Side-chain replacements in a minibinder for Chthonomonas ADP-ribose pyrophosphatase

A phenylalanine within a run of aromatic loop residues is the landmark of this site on the ADP-ribose pyrophosphatase from Chthonomonas. A 73-residue minibinder meets that loop, a nearby strand and a helix. Every structure here is computed, and every effect comes from a model's judgment of the interface, with nothing measured.

Target sequence: MRAVLAFVFSGGQALLARIRGRGWCVPSGHVEAGETPENAIRREIREEVGASVGHLHLLGHYLLTPPHASPYLAAVYYTSLLSQEAIPEGSESQEARLFPLEAFPTHYYFWDPLVEAVCQYAFQQAAQSPP

Starting design: MPYKVSKDGKSFTVSEDSLDEFKEAVKEKSGKDLSDEELLDILAEEAASSGTVEFIPKKNDKNLKYTVPTPYI

In silico complex, binder last:
Amino acid sequence: MRAVLAFVFSGGQALLARIRGRGWCVPSGHVEAGETPENAIRREIREEVGASVGHLHLLGHYLLTPPHASPYLAAVYYTSLLSQEAIPEGSESQEARLFPLEAFPTHYYFWDPLVEAVCQYAFQQAAQSPP
Amino acid sequence: MPYKVSKDGKSFTVSEDSLDEFKEAVKEKSGKDLSDEELLDILAEEAASSGTVEFIPKKNDKNLKYTVPTPYI
């Protein structure tokens, strides 16, 4: 498990971070040495969007297969926004904003059929789950 | 309007904000002020050479298994 991502929901919208050099994406990052995936994603959410979140629900995993390296997993969670503060100083994140799913194709930094399917699945699962 | 990119059977879009972010990062790191077309070509090449990605839902949801290659996570 090398990476983690989270859909952070509030009011039927998901919190995106505008990352320097990339654009709008969900809170995400690498799991650090000695860190659990859940602690990693809670850290990334605080660092990128300044937020505290509720229970982390596992949506699934991306399986990434680089052309000349071993495959690895990225865990994908969904959760609810509990509180939000200013983005910490020194963060690569420049801004955090809630978006409805219909705004993702025009704002998300890289949009293809897989990203669309995963985003749709996350919104569907969150709508069926209590906070 | 998002930019449509296709290379080697992969098709994706890049948002206007994302291209602007990429342009500024390239200018800062290399000193080059590349055109939109040059930047999109770089992103397309990176996507084509990035390998494969699939999503494996939590095992209790058998209706979603998706194996279309995508340039990034």
């Amino acid at each position: 498990m090398r990476a983690v991502l989270a859909f952070v929901f509030s009011g039927g919208q998901a919190l995106l971070a505008r990352i320097r050099g990339r654009g709008w994406c969900v809170p995400s990052g690498h799991v650090e040495a000695g860190e659990t995936p859940e602690n990693a994603i809670r850290r990334e959410i605080r660092e990128e969007v300044g937020a505290s979140v509720g229970h982390l629900h596992l949506l699934g995993h991306y399986l990434l297969t680089p052309p000349h390296a071993s495959p690895y997993l990225a865990a994908v969670y969904y959760t609810s926004l509990l509180s939000q503060e200013a983005i910490p100083e020194g963060s690569e994140s420049q801004e955090a904003r809630l978006f409805p799913l219909e705004a993702f194709p025009t704002h998300y930094y890289f949009w293809d059929p897989l990203v669309e399917a995963v985003c749709q699945y996350a919104f569907q699962q969150a709508a069926q789950s209590p906070p | 309007m998002p930019y449509k990119v296709s290379k080697d059977g992969k098709s994706f879009t890049v948002s206007e904000d994302s291209l602007d972010e990429f342009k500024e990062a390239v200018k800062e790191k290399s000193g080059k002020d590349l055109s939109d077309e040059e930047l999109l070509d770089i992103l397309a090449e990176e996507a084509a050479s990035s390998g494969t990605v699939e999503f494996i839902p939590k095992k209790n949801d058998k209706n979603l298994k998706y194996t279309v290659p995508t340039p990034y996570i």

Each variant makes one replacement in the current lead, which at first is the starting design.

The first variant changes the binder's glutamate 21 to serine. In the first helix, Glu21 forms a salt bridge with target Arg18, hydrogen bonds to the backbone of Gly21 and rests against Gly21 and Arg22. The predicted effect is a wash, and the lead stands. Serine keeps only the contact with Gly21, so the glutamate's polar interactions seem to bring little net benefit.

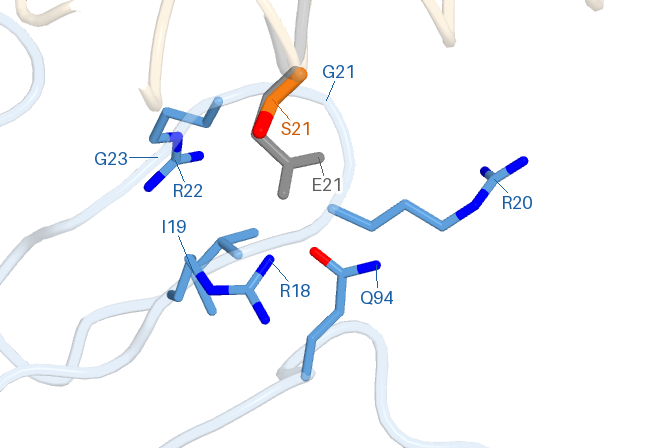
Glutamate 21 to serine near target Arg18, Gly21 and Arg22, with the old side chain gray, the new one orange and target residues blue. Only one of the repeated predictions is pictured each time, with dashes for its possible hydrogen bonds; the discussion ignores those that don't recur across predictions.

In the binder's third strand, isoleucine 56 goes to lysine. Ile56 pairs through its backbone with target His61 and lays its side chain on Leu63. With lysine in place, the target is predicted to be engaged about as well as by the current lead, which stays. The Leu63 contact goes but the backbone bond survives, suggesting that strand pairing is this position's main job.

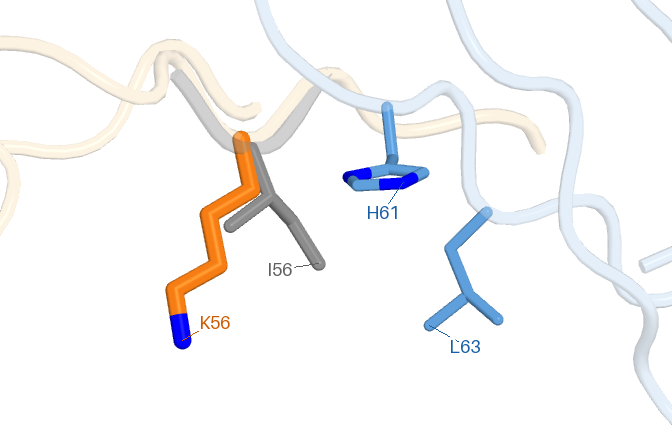
Isoleucine 56 to lysine, with target His61 and Leu63.

Next comes phenylalanine 12 to tyrosine, in the binder's second strand, where the ring sits against the landmark, target Phe110. The model makes this a worse binder, and it is dropped. Tyr12 still meets Phe110 and also reaches Asp112, while binder Ile73 loses target Leu64. The added hydroxyl may be awkward to accommodate beside an otherwise nonpolar contact.

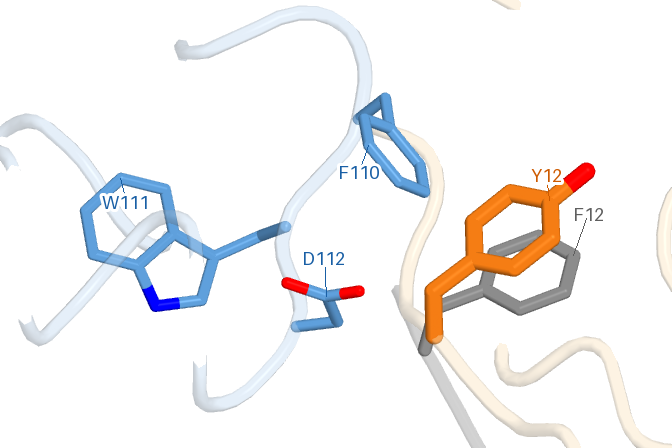
Phenylalanine 12 to tyrosine, with target Phe110, Trp111 and Asp112.

Another variant takes the binder's serine 18 to arginine. This first-helix serine hydrogen bonds to the backbones of target Arg22 and Tyr109 and leans on Tyr109. Binding drops, according to the model, so serine stays. The arginine bonds to the Gly21 backbone instead and lies against Arg22 and Tyr109. A long, positive side chain is probably a poor fit in close quarters with the target's own arginine.

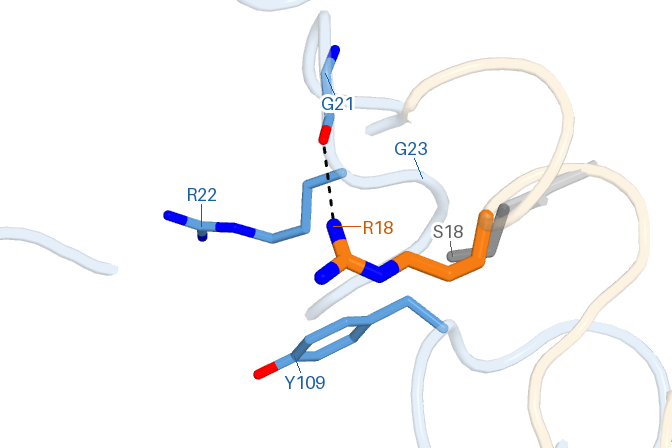
Serine 18 to arginine, with target Gly21, Arg22 and Tyr109.

Serine 49 to alanine alters a residue in the binder's second helix that only grazes target Pro67. It is a probable wash in the prediction and is not kept. Alanine grazes the same proline, and the hydroxyl apparently has no role at this fringe of the interface.

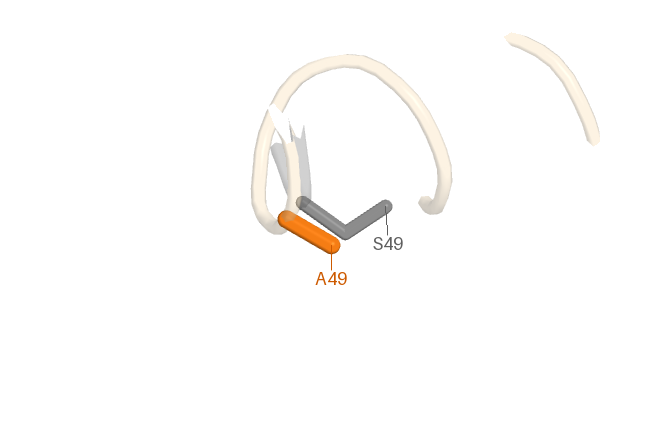
Serine 49 to alanine, with no target residue near enough to draw.

Back in the binder's third strand, phenylalanine 55 becomes isoleucine. Phe55 nestles among target Leu59, Gly60, His61, Tyr62, Val76, Val118 and Tyr121, where strand meets helix. With this replacement, predicted engagement is far worse than the current lead's, and the variant is rejected. The model cannot place the binder with confidence, so there are no new contacts to read. A smaller, branched side chain probably cannot fill the pocket as the flat ring does.

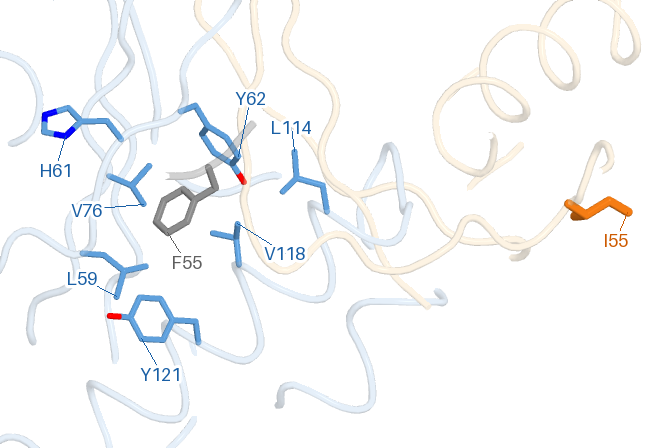
Phenylalanine 55 to isoleucine, laid onto the earlier design's pose, with target residues including Tyr62, Val76, Val118 and Tyr121.

Further along that binder strand, proline 57 goes to isoleucine. The proline rests on target Tyr121. The result is a worse predicted binder, and proline stays. Isoleucine still touches Tyr121, but binder Lys58 loses its backbone bond to target Leu59, and binder Ile73 loses target Leu64. Proline's rigidity may hold the end of the strand in position for pairing.

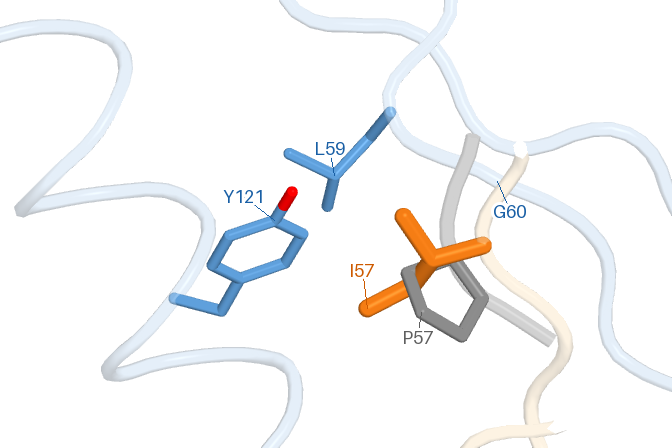
Proline 57 to isoleucine, with target Leu59, Gly60 and Tyr121.

The binder's glutamate 54 to leucine concerns the same strand. Glu54 pairs with the backbone of target Leu63 and also lies against that residue. Modelled binding falls, and the lead is unchanged. The backbone bond persists, but the binder shifts: its Leu40 meets target His61 and Leu73, and its Ala48 meets target Pro71, while its Pro2, Phe12 and Thr13 let go of target Thr106, Phe110 and Trp111. The added hydrophobic surface may favor a placement that gives up these holds on the aromatic loop.

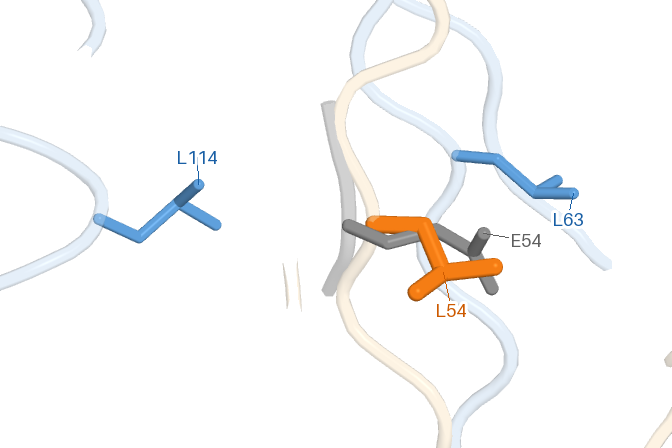
Glutamate 54 to leucine, with target Leu63 and Leu114.

The following variant changes the binder's phenylalanine 55 to leucine, in the pocket bounded by target Tyr62, Val76, Val118 and Tyr121. The prediction is a large impairment, and Phe55 is retained. No reliable placement emerges. Leucine branches farther from the backbone than isoleucine yet does no better, which suggests that hydrophobicity without the ring's size and shape is insufficient.

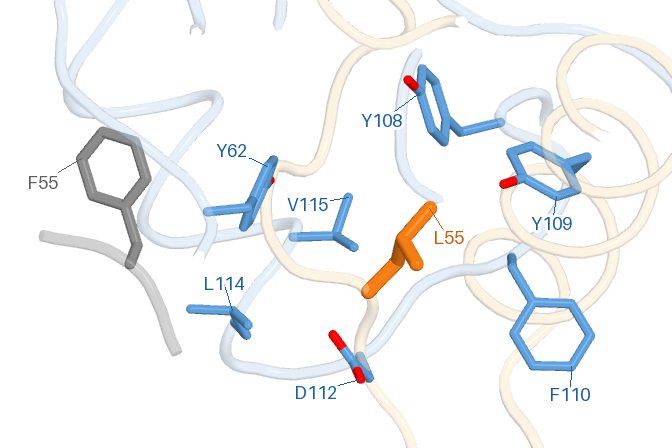
Phenylalanine 55 to leucine, laid onto the earlier design's pose, with target residues including Tyr62, Phe110 and Leu114.

Alanine 47 to glycine removes a methyl group from the binder's second helix, at a position with no consistent target contact. With glycine in place, the target is expected to be engaged about as well as before, and the lead stands. Glycine makes no steady contact either, and a new touch between binder Leu64 and target Ala117 brings no evident gain.

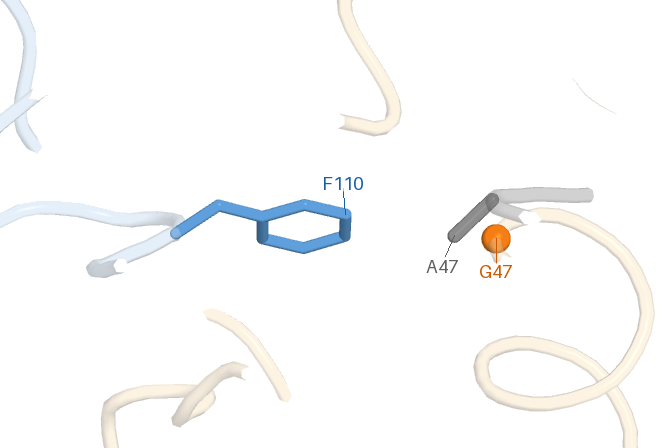
Alanine 47 to glycine, with target Phe110.

Phenylalanine 55 to histidine puts a different ring where the binder meets target Tyr62, Val118, Tyr121 and their neighbors. This is a far worse binder by prediction, and it is discarded. Again the model finds no dependable arrangement. Histidine is flat but smaller and polar, so the three replacements together point to a need for a large nonpolar ring.

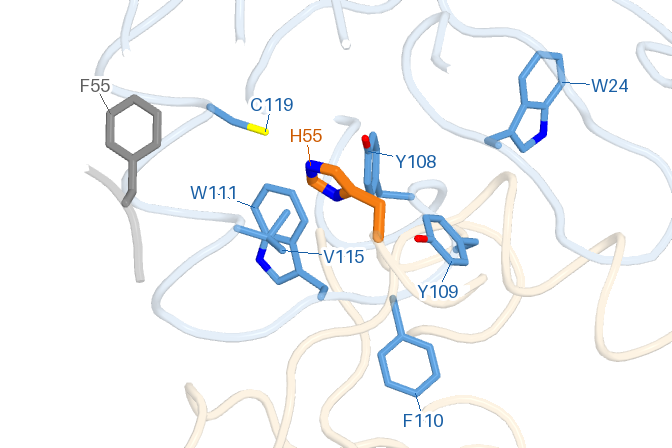
Phenylalanine 55 to histidine, laid onto the earlier design's pose, with target residues including Trp24, Phe110 and Trp111.

The binder's phenylalanine 12 to arginine replaces the ring that lies on target Phe110. Binding declines in the model, and phenylalanine stays. Arginine still contacts Phe110, and binder Thr13 now rests on target Trp111, but binder Ile56 and Ile73 lose target Leu63 and Leu64, respectively. As with tyrosine, a longer and more polar side chain here seems to unsettle packing elsewhere.

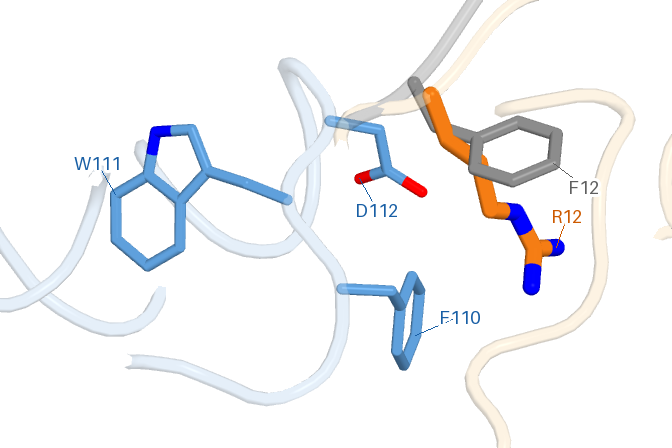
Phenylalanine 12 to arginine, with target Phe110, Trp111 and Asp112.

Glutamate 21 to aspartate shortens the binder side chain that pairs with target Arg18 and touches Gly21 and Arg22. The model shows an improvement, and this variant becomes the current lead. Asp21 keeps the salt bridge and lies against Arg18 and Gly21, giving up the Gly21 hydrogen bond and the Arg22 contact. Binder Asp17 now also forms a salt bridge with Arg18, and binder Ala47 reaches target Phe110. The shorter acid probably lets both aspartates share the arginine, an arrangement seen with neither glutamate nor serine.

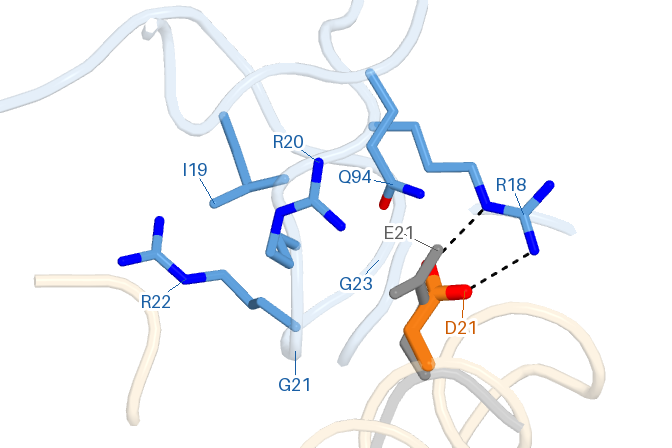
Glutamate 21 to aspartate, with target Arg18, Gly21, Arg22 and neighbors.

On the Asp21 design, tyrosine 72 goes to phenylalanine in the binder's tail. Here Tyr72 rests on target Tyr109 and hydrogen bonds to it through its own backbone. With phenylalanine in place, predicted engagement is about level with the current lead, which is kept. Phe72 has no steady contact, while binder Asp61 gains a hydrogen bond to target Tyr121. The tail's hold on Tyr109 appears dispensable, or is offset by that new bond.

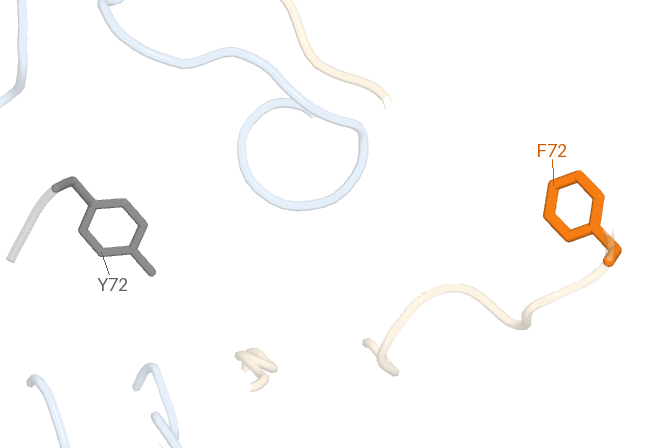
Tyrosine 72 to phenylalanine, with the old binder laid onto the new pose and no target residue near enough to draw.

Aspartate 17 to methionine changes a residue in the binder's first helix that forms a salt bridge with target Arg18, hydrogen bonds to Trp24 and lies against both. The prediction is a far worse binder, so Asp17 stays. Methionine finds no steady partner and the binder moves. Its Pro2, Phe12 and Thr13 leave target Thr106, Phe110 and Trp111, with Phe12 going to target Leu114 and binder Leu40 to target His61 and Leu73. Methionine cannot reproduce the carboxylate's interactions, which probably fix this end of the binder in place.

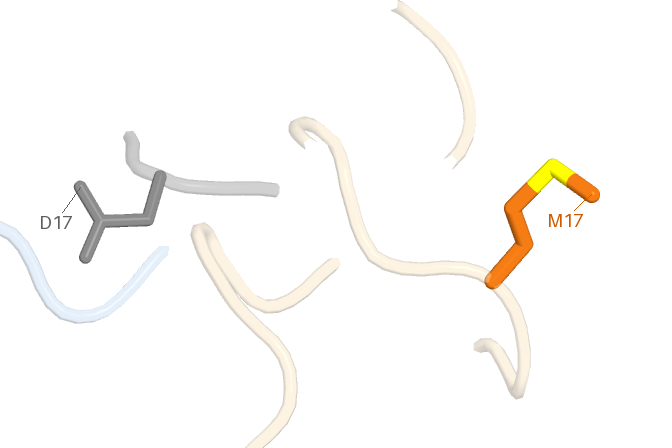
Aspartate 17 to methionine, with the old binder laid onto the new pose and no target residue near enough to draw.

Serine 18 to alanine removes the binder hydroxyl that bonds to the backbones of target Arg22 and Tyr109, at a position that also leans on Tyr109. Binding rises in the model, and the variant becomes the current lead, carrying Asp21 with it. Ala18 keeps only the packing against Tyr109. Binder Ser15 gains a backbone bond with Tyr109 and binder Thr70 meets target Leu114, while binder Ala47 loses target Phe110. A small, helix-favoring side chain may let the backbones settle together. Since alanine also gives up serine's hydrogen bonds, arginine's poorer showing more likely reflects its bulk or charge.

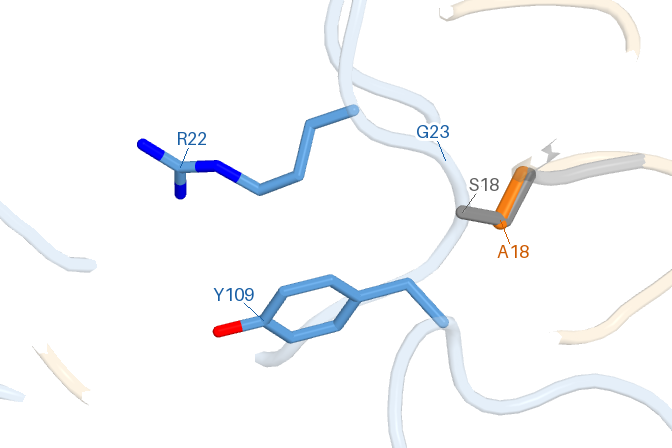
Serine 18 to alanine, with target Arg22, Gly23 and Tyr109.

Phenylalanine 55 to leucine is now made in the lead bearing Ala18 and Asp21, where the binder's ring still sits among target Tyr62, Val76, Val118 and Tyr121. The predicted impairment is large, and the lead stands. The model again settles on no trustworthy placement, so the gains in the first helix apparently cannot compensate for losing this ring.

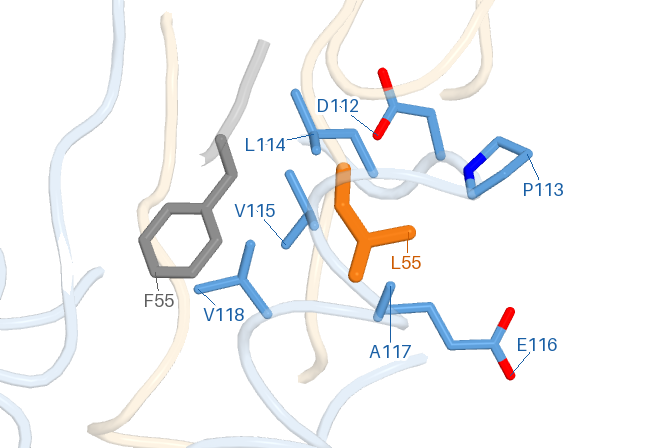
Phenylalanine 55 to leucine, laid onto the earlier design's pose, with target residues Asp112 through Val118.

The best design overall carries two replacements, glutamate 21 to aspartate and serine 18 to alanine. It is predicted to bind far better than the starting design, with a confidently modelled interface.

Final design: MPYKVSKDGKSFTVSEDALDDFKEAVKEKSGKDLSDEELLDILAEEAASSGTVEFIPKKNDKNLKYTVPTPYI

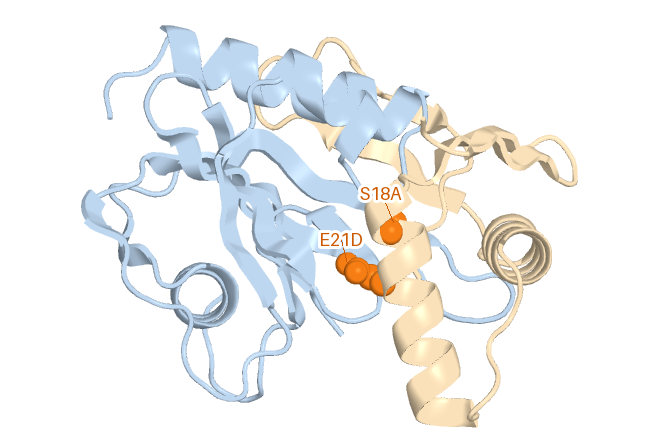
The whole final complex, with the target pale blue, the binder pale orange and the side chains that differ from the start as orange spheres.

The predictions favor a binder that pairs a strand with the target's backbone between Leu59 and Thr65 and sets a large nonpolar ring into the pocket around Tyr62, Val76, Val118 and Tyr121. Binder Phe55 supplies that ring, and isoleucine, leucine and histidine are all poor substitutes. On the same binder strand, glutamate is preferred to leucine at 54 and proline to isoleucine at 57, while 56 tolerates lysine.

At the target's aromatic loop, the predictions favor plain phenylalanine at binder position 12 against Phe110, and a small residue, best alanine among those tried, at binder position 18 against Tyr109. Target Arg18 is best met by short acids at binder positions 17 and 21, with Asp17 also bonding to target Trp24. Binder positions 47, 49 and 72 accept the conservative changes tried without predicted gain. The changes to avoid are shrinking the ring at 55, removing the acid at 17, adding polar groups at 12 and putting a long, positive side chain at 18.